# Designing a minibinder against a bacterial N-acetyltransferase domain-containing protein

Target sequence: MWRVASRAEDKLIEQMSLELFREDPGIAPVPAENIRRTLAKLRAEPLRGRAVVLELMGKVEGYAFLTSFWSNELGGEVCFIDEIFVMNSSRGQGHGRTLVQTLLTPNNLWPERPVAIELEVTPANIRARELYLELGFTPVKNAHMRIRF

Starting binder sequence: MSLKDLKKNKEFKKIVKEELKEVIKEAEEHPNPDLEEDEKELLAAFVNNERELAIIIYRKGDKYEVDVDGETLPYKVSSKGLEKLVLKIVEQ

The two are predicted to dock like this:
Amino acid sequence: MWRVASRAEDKLIEQMSLELFREDPGIAPVPAENIRRTLAKLRAEPLRGRAVVLELMGKVEGYAFLTSFWSNELGGEVCFIDEIFVMNSSRGQGHGRTLVQTLLTPNNLWPERPVAIELEVTPANIRARELYLELGFTPVKNAHMRIRF
Amino acid sequence: MSLKDLKKNKEFKKIVKEELKEVIKEAEEHPNPDLEEDEKELLAAFVNNERELAIIIYRKGDKYEVDVDGETLPYKVSSKGLEKLVLKIVEQ
Repeated sequence: MWRVASRAEDKLIEQMSLELFREDPGIAPVPAENIRRTLAKLRAEPLRGRAVVLELMGKVEGYAFLTSFWSNELGGEVCFIDEIFVMNSSRGQGHGRTLVQTLLTPNNLWPERPVAIELEVTPANIRARELYLELGFTPVKNAHMRIRF
Repeated sequence: MSLKDLKKNKEFKKIVKEELKEVIKEAEEHPNPDLEEDEKELLAAFVNNERELAIIIYRKGDKYEVDVDGETLPYKVSSKGLEKLVLKIVEQ
């Protein structure tokens, strides 16, 4: 069952997030301090987003970061699944699908139904891409561009 | 602690006892030979929000390492030691 994380889970989410980046490294290493800042920010500003955990009766099997942005084009709030991680022992059991399906219906993870759910998937992750297409996601048209300060 | 909280705590202890055996079984059935001696592999985590308790279990070398509420315990344990240690923490 996916649920909103509590403060007691901050260290656990930090460790799962470090594991996620070890398995799927980006351009640069992600320092643990970035994860701590993210958790503190989301707790302080719940309209910005939230951390959620996958829990089975006290055993935590994963986490995700859900963030919000407003889209004038879509006329509403978009829920962005920024990160998602499931423990190795629990992979292949449909937990990623379950998170998306939960967000598509009335739920306790997100306060009001967004006009869209968005996510990123690496080109190499064919299995995840096929899952999201099956769930009804379509590729976005425009490229994402970044300048880092 | 309410009667409802005591019942939930008993359920948590039972689940940790049962799930920990499976965690150890899976870890020993699927060794990680690519893991360097100074690296650790996240195996499982148990959380009880009412107790503000979080237990994280790692494989480290041929042994296990435990983090309790953000504090890594200063020793590694065997599989038998892991079960004893975690259950002791949970029973407190």

All structures and binding effects here are computed rather than measured, and could be mistaken.

## Round 1: Phe12 to Tyr and Val23 to Met

In the binder's first helix, Phe12 rests against target Gly58, and Val23 grazes target Lys59. The predicted effect on affinity is detrimental, and the starting design stays.

The variant has no reliable bound structure. The added hydroxyl may fit poorly against the target's loop, but the two substitutions are not separated here.

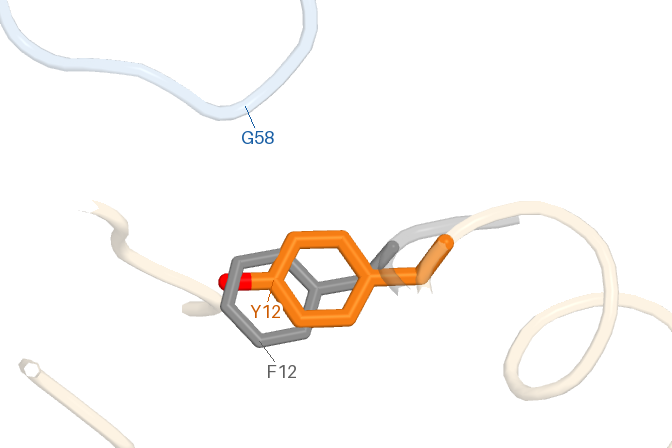
Phe12 to Tyr near target Gly58, with the old side chain gray, the new one orange and target residues blue. The close-ups each come from a single predicted structure, whose polar contacts are dashed; only those that persist from model to model count as bonds in the text.

## Round 2: Glu19 to Asp, Ala44 to Ile and Tyr58 to Phe

Binder Glu19 forms a salt bridge with target Lys59, Ala44 skims target Lys59 and Met87, and Tyr58 lies against target Gln15. These substitutions leave predicted binding about unchanged and are not kept.

Asp19 preserves the salt bridge, Ile44 leans on Lys59, and Phe58 still meets Gln15. Neither the longer acid nor the hydroxyl seems essential, though gains and losses could cancel.

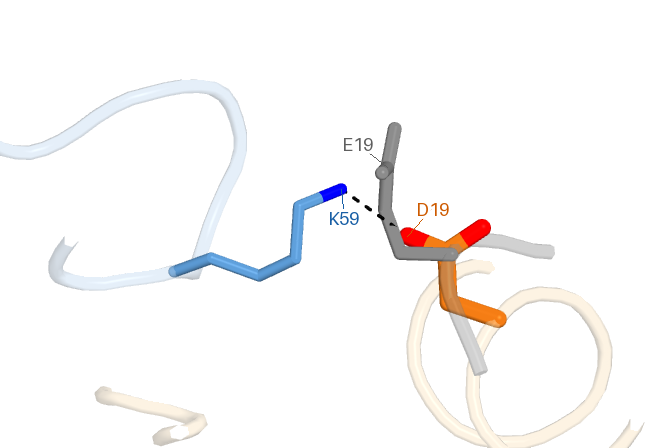
Glu19 to Asp beside target Lys59.

## Round 3: Phe46 to Ser

Phe46, in the binder's first strand, packs against target Lys59. Relative to the best design so far, predicted binding deteriorates sharply, so Phe46 stays.

No convincing complex emerges. The ring probably covers the lysine's hydrocarbon stem, which a small, polar serine cannot do.

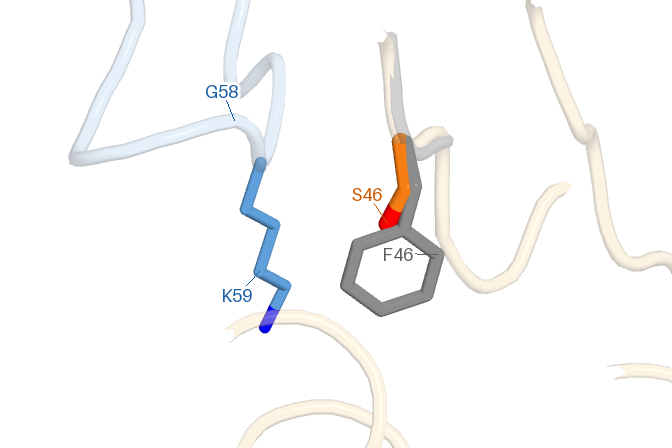
Phe46 to Ser, laid onto the earlier design's pose, with target Gly58 and Lys59.

## Round 4: Ala45 to His, Val47 to Ile and Asn49 to Tyr

Binder Ala45 and Val47 make backbone hydrogen bonds to target Val60 and Gly58, respectively. Ala45 also touches target Leu12, and Val47 target Glu9 and Val60. Binder Asn49 hydrogen-bonds to target Ser6. The expected effect on affinity is strongly detrimental, and all three are dropped.

The binder's placement becomes uncertain. Larger side chains might disrupt the strand pairing, but no single substitution can yet be blamed.

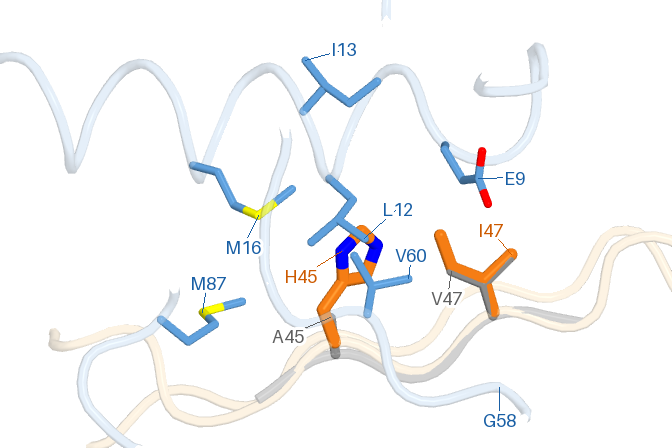
Val47 to Ile and Ala45 to His, laid onto the earlier design's pose, with target residues including Leu12, Gly58 and Val60.

## Round 5: Asn49 to Tyr

The binder's loop residue Asn49, which bonds to target Ser6, now changes alone. The substitution greatly weakens predicted binding and is discarded.

Again no dependable complex forms, perhaps because tyrosine is too long for this spot. This change could explain round 4 by itself, leaving the other two substitutions unjudged.

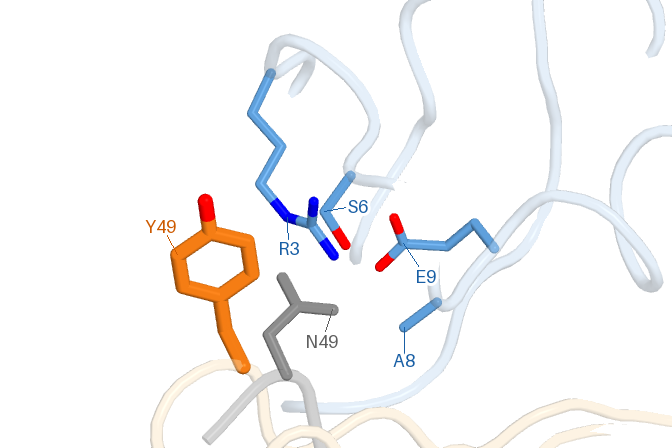
Asn49 to Tyr near target Arg3, Ser6, Ala8 and Glu9.

## Round 6: Ala54 to Leu

Ala54, in the binder's second strand, only just reaches target Ala8. Against the best design so far, modelled binding improves, and Leu54 is carried forward.

Leucine packs against target Glu9, plausibly filling space beside that helix. Binder Leu42 gains target Leu12, and binder Val47 shifts from Glu9 toward target Glu55 and Gly58. The bond from Asn49 to Ser6 disappears, so it seems dispensable.

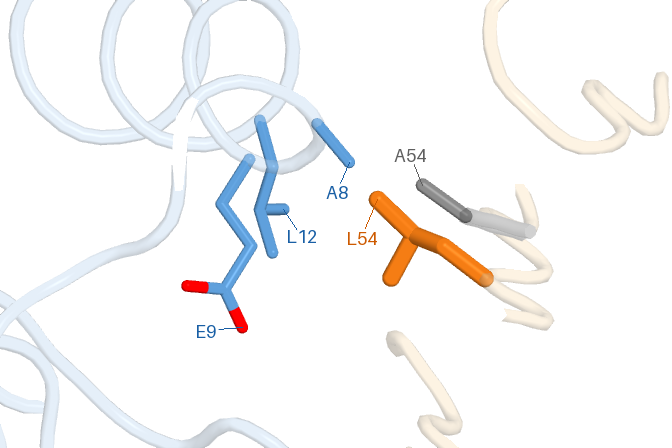
Ala54 to Leu beside target Ala8, Glu9 and Leu12.

## Round 7: Lys80 to Glu

Lys80, in the binder's second helix, has no lasting contact with the target. Essentially no effect on affinity is expected, and Lys80 stays.

Glutamate makes no steady contact either, so the charge reversal is probably too remote to matter.

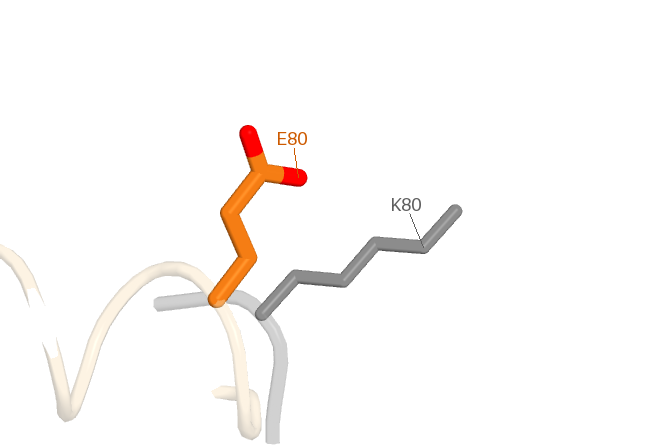
Lys80 to Glu, with no target residue close enough to be drawn.

## Round 8: Val23 to Leu

Binder Val23 lightly brushes target Lys59. Leucine leaves computed binding much as it was and is not adopted.

The new side chain finds no steady partner, suggesting that valine's contact contributes little.

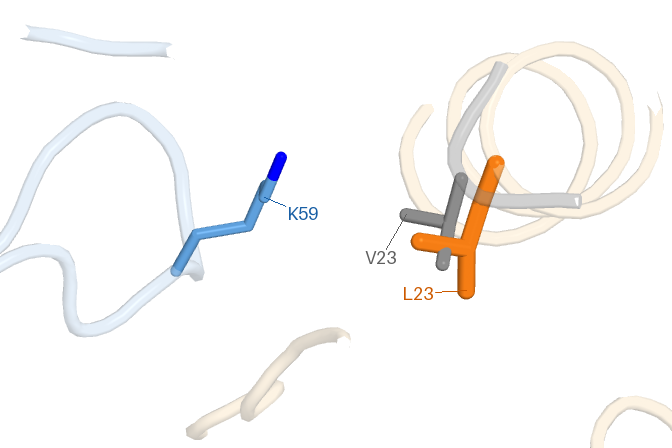
Val23 to Leu near target Lys59.

## Round 9: Val23 to Tyr

The same binder valine, at the fringe of target Lys59, now becomes aromatic. Relative to the best design so far, predicted binding holds level, and Val23 remains.

Tyrosine hydrogen-bonds to target Glu61, but such a bond may merely replace one with water. The tolerance here points toward Phe12 to Tyr as the problem in round 1, without proving it.

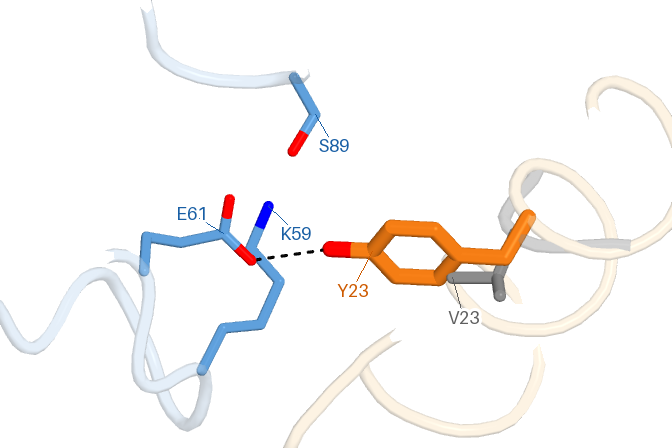
Val23 to Tyr with target Lys59, Glu61 and Ser89.

## Round 10: Ile15 to Phe

Ile15, in the binder's first helix, sits against target Met57. The predicted effect on affinity is beneficial, and Phe15 joins the best design so far.

The ring spans target Met57, Gly58 and Lys59. Because glycine has no side chain, this loop offers exposed backbone that a broad, flat ring probably covers well.

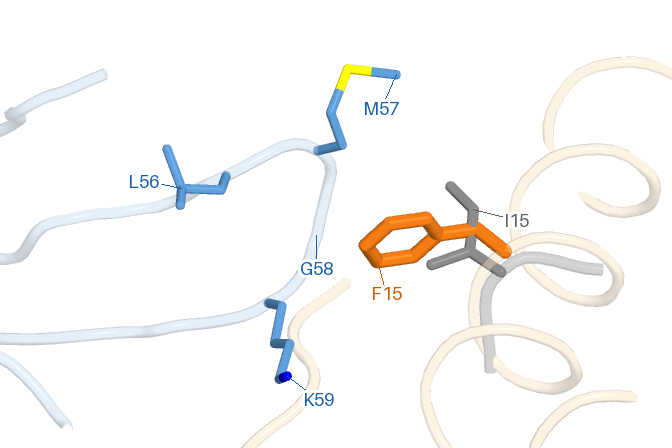
Ile15 to Phe against target Leu56, Met57, Gly58 and Lys59.

## Round 11: Leu42 to Phe and Leu54 to His

Binder Leu42 nestles among target Leu12, Gln15, Met16 and Met87, while binder Leu54 meets target Glu9. The pair severely weakens predicted binding, and both leucines stay.

The variant cannot be placed with confidence. Phenylalanine may overfill the hydrophobic patch, or histidine may pack less well than leucine; either could be responsible.

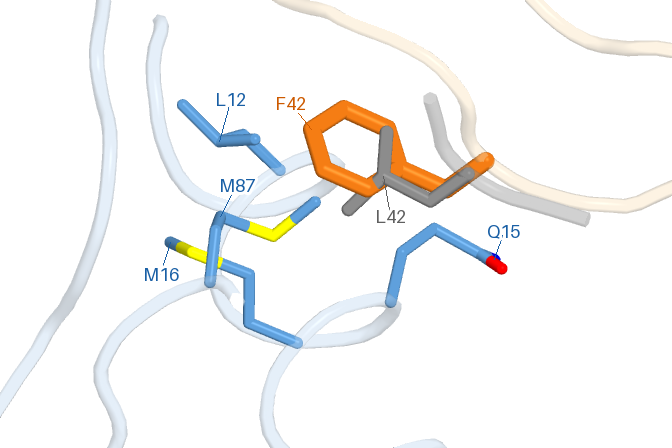
Leu42 to Phe among target Leu12, Gln15, Met16 and Met87.

## Round 12: Ala45 to Gly and Val47 to Asp

Besides their backbone bonds, binder Ala45 touches target Leu12, and binder Val47 touches target Glu55, Gly58 and Val60. Compared with the best design so far, modelled binding deteriorates, and neither substitution is kept.

The backbone bonds survive, but Gly45 loses Leu12. Asp47 trades valine's packing for a salt bridge with target Arg3 and a place beside the like-charged target Glu9. Lost nonpolar contact and repulsion probably outweigh the new bridge.

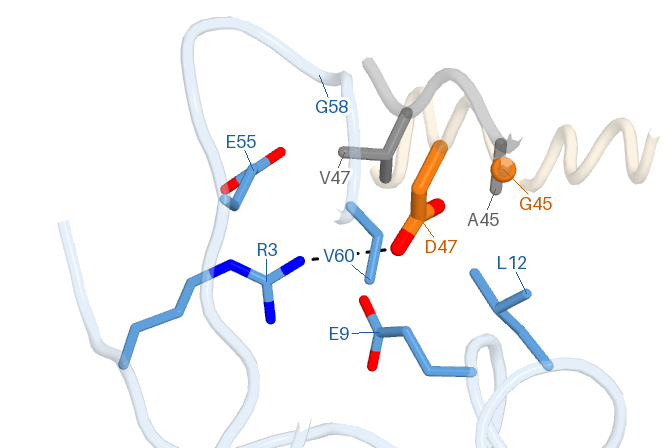
Val47 to Asp and Ala45 to Gly, with target residues including Arg3, Glu9, Leu12 and Val60.

## Round 13: Leu3 to Glu and Asn49 to His

Binder Leu3 makes no steady target contact, and Asn49 now only skirts target Arg3 and Glu55. The expected effect on affinity is beneficial, and both substitutions go forward.

His49 packs against both residues and hydrogen-bonds to Glu55, while Glu3 stays clear of the target. Histidine is the likelier contributor, though it is not tested alone. Its compact polar ring may fit where tyrosine, tried in an earlier design, did not.

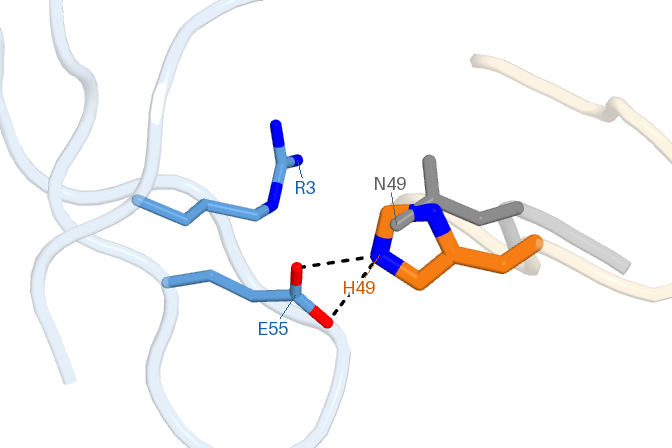
Asn49 to His beside target Arg3 and Glu55.

## Round 14: Phe12 to Leu and Phe15 to Leu

Binder Phe12 now has only a glancing contact with target Gly58, while Phe15 covers target Met57 through Lys59. The pair weakens computed binding, so both rings remain.

Leu12 loses touch with the target, and Leu15 retains only Gly58. Reduced coverage of the loop is the likely cause, consistent with round 10, though position 12 may share the blame.

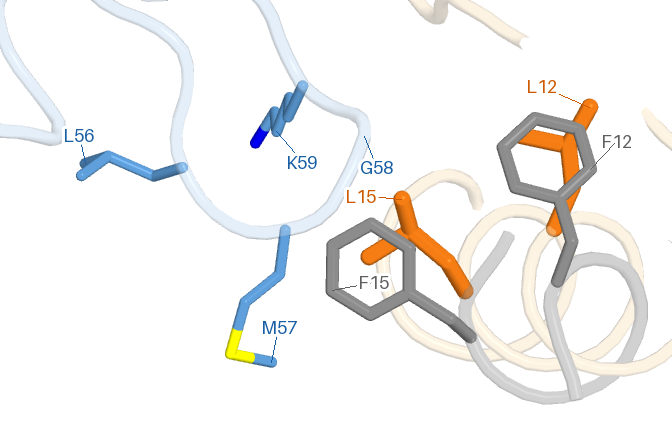
Phe15 to Leu and Phe12 to Leu near target Leu56, Met57, Gly58 and Lys59.

## Round 15: Lys13 to Ala, Lys63 to Leu and Gly70 to Asn

Neither binder lysine has a steady target contact, and Gly70, in a binder loop, just reaches target Lys11. Relative to the best design so far, predicted binding improves, and all three are kept.

Asn70 hydrogen-bonds to the backbone of target Ala8 and packs against Lys11, and binder Leu35 gains contact with target Arg22. Ala13 and Leu63 remain off the interface. Asparagine offers the most direct explanation, but indirect help from the others is possible.

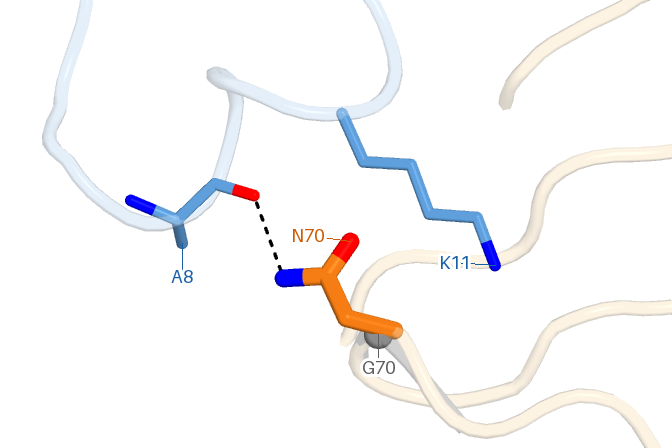
Gly70 to Asn beside target Ala8 and Lys11.

## Round 16: Asn70 to Leu

Binder Asn70 bonds to the backbone of target Ala8 and lies against target Lys11. The predicted effect on affinity is strongly detrimental, and Asn70 stays.

Leucine touches Ala8 but loses the hydrogen bond and Lys11, and binder Leu35 parts from target Arg22. Since the two side chains are similar in size, the polar amide is probably what matters.

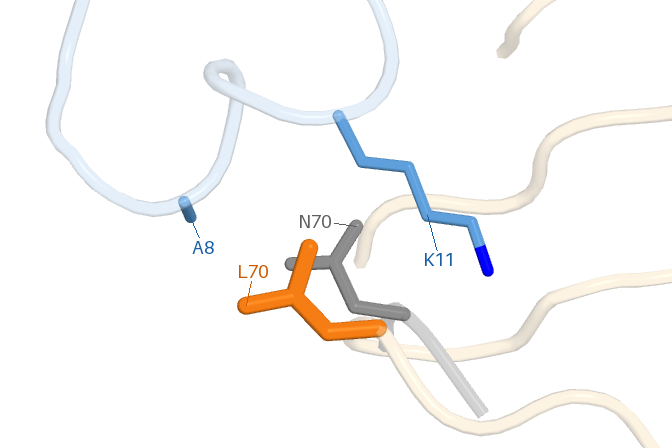
Asn70 to Leu beside target Ala8 and Lys11.

## The final design

The best design overall comes from round 15 and carries Glu3, Ala13, Phe15, His49, Leu54, Leu63 and Asn70. It is predicted to bind far better than the start, with a confidently modelled interface.

Final binder sequence: MSEKDLKKNKEFAKFVKEELKEVIKEAEEHPNPDLEEDEKELLAAFVNHERELLIIIYRKGDLYEVDVDNETLPYKVSSKGLEKLVLKIVEQ

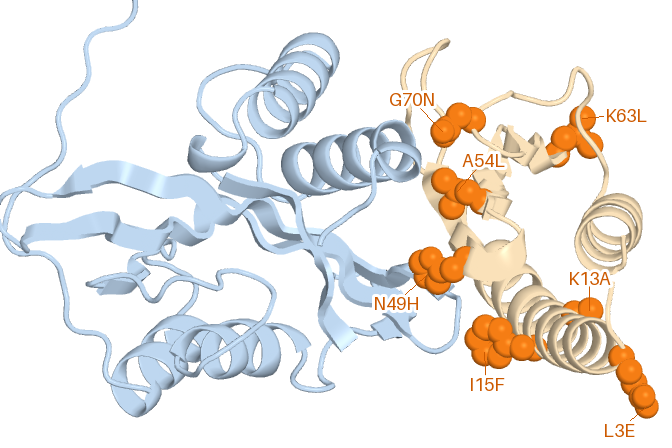
The final complex, with the target pale blue, the binder pale orange and side chains that differ from the start as orange spheres.

## What this target wants from a binder

The predictions favor a binder strand whose backbone pairs with target Gly58 and Val60, with compact nonpolar side chains at binder positions 45 and 47. They favor aromatic rings at binder positions 15 and 46, covering target Met57 and Lys59, and an acid at 19 bridging to that lysine. On the target's helix, the preferred model sets binder Leu42 against Leu12 and Met16, and binder Leu54 against Glu9.

At the edges, the predictions favor well-placed polar groups: binder His49 at target Glu55, and binder Asn70 at the backbone of target Ala8. The final model also has untested salt bridges from binder Glu39 and Asp67 to target Arg22 and Lys11, respectively.

They disfavor serine at binder position 46, tyrosine at 49 and leucine at 70. Combined substitutions also caution against replacing Phe12, enlarging Leu42 or putting an acid at 47, near target Glu9. The changes tried alone at binder positions 23 and 80 offer no predicted gain.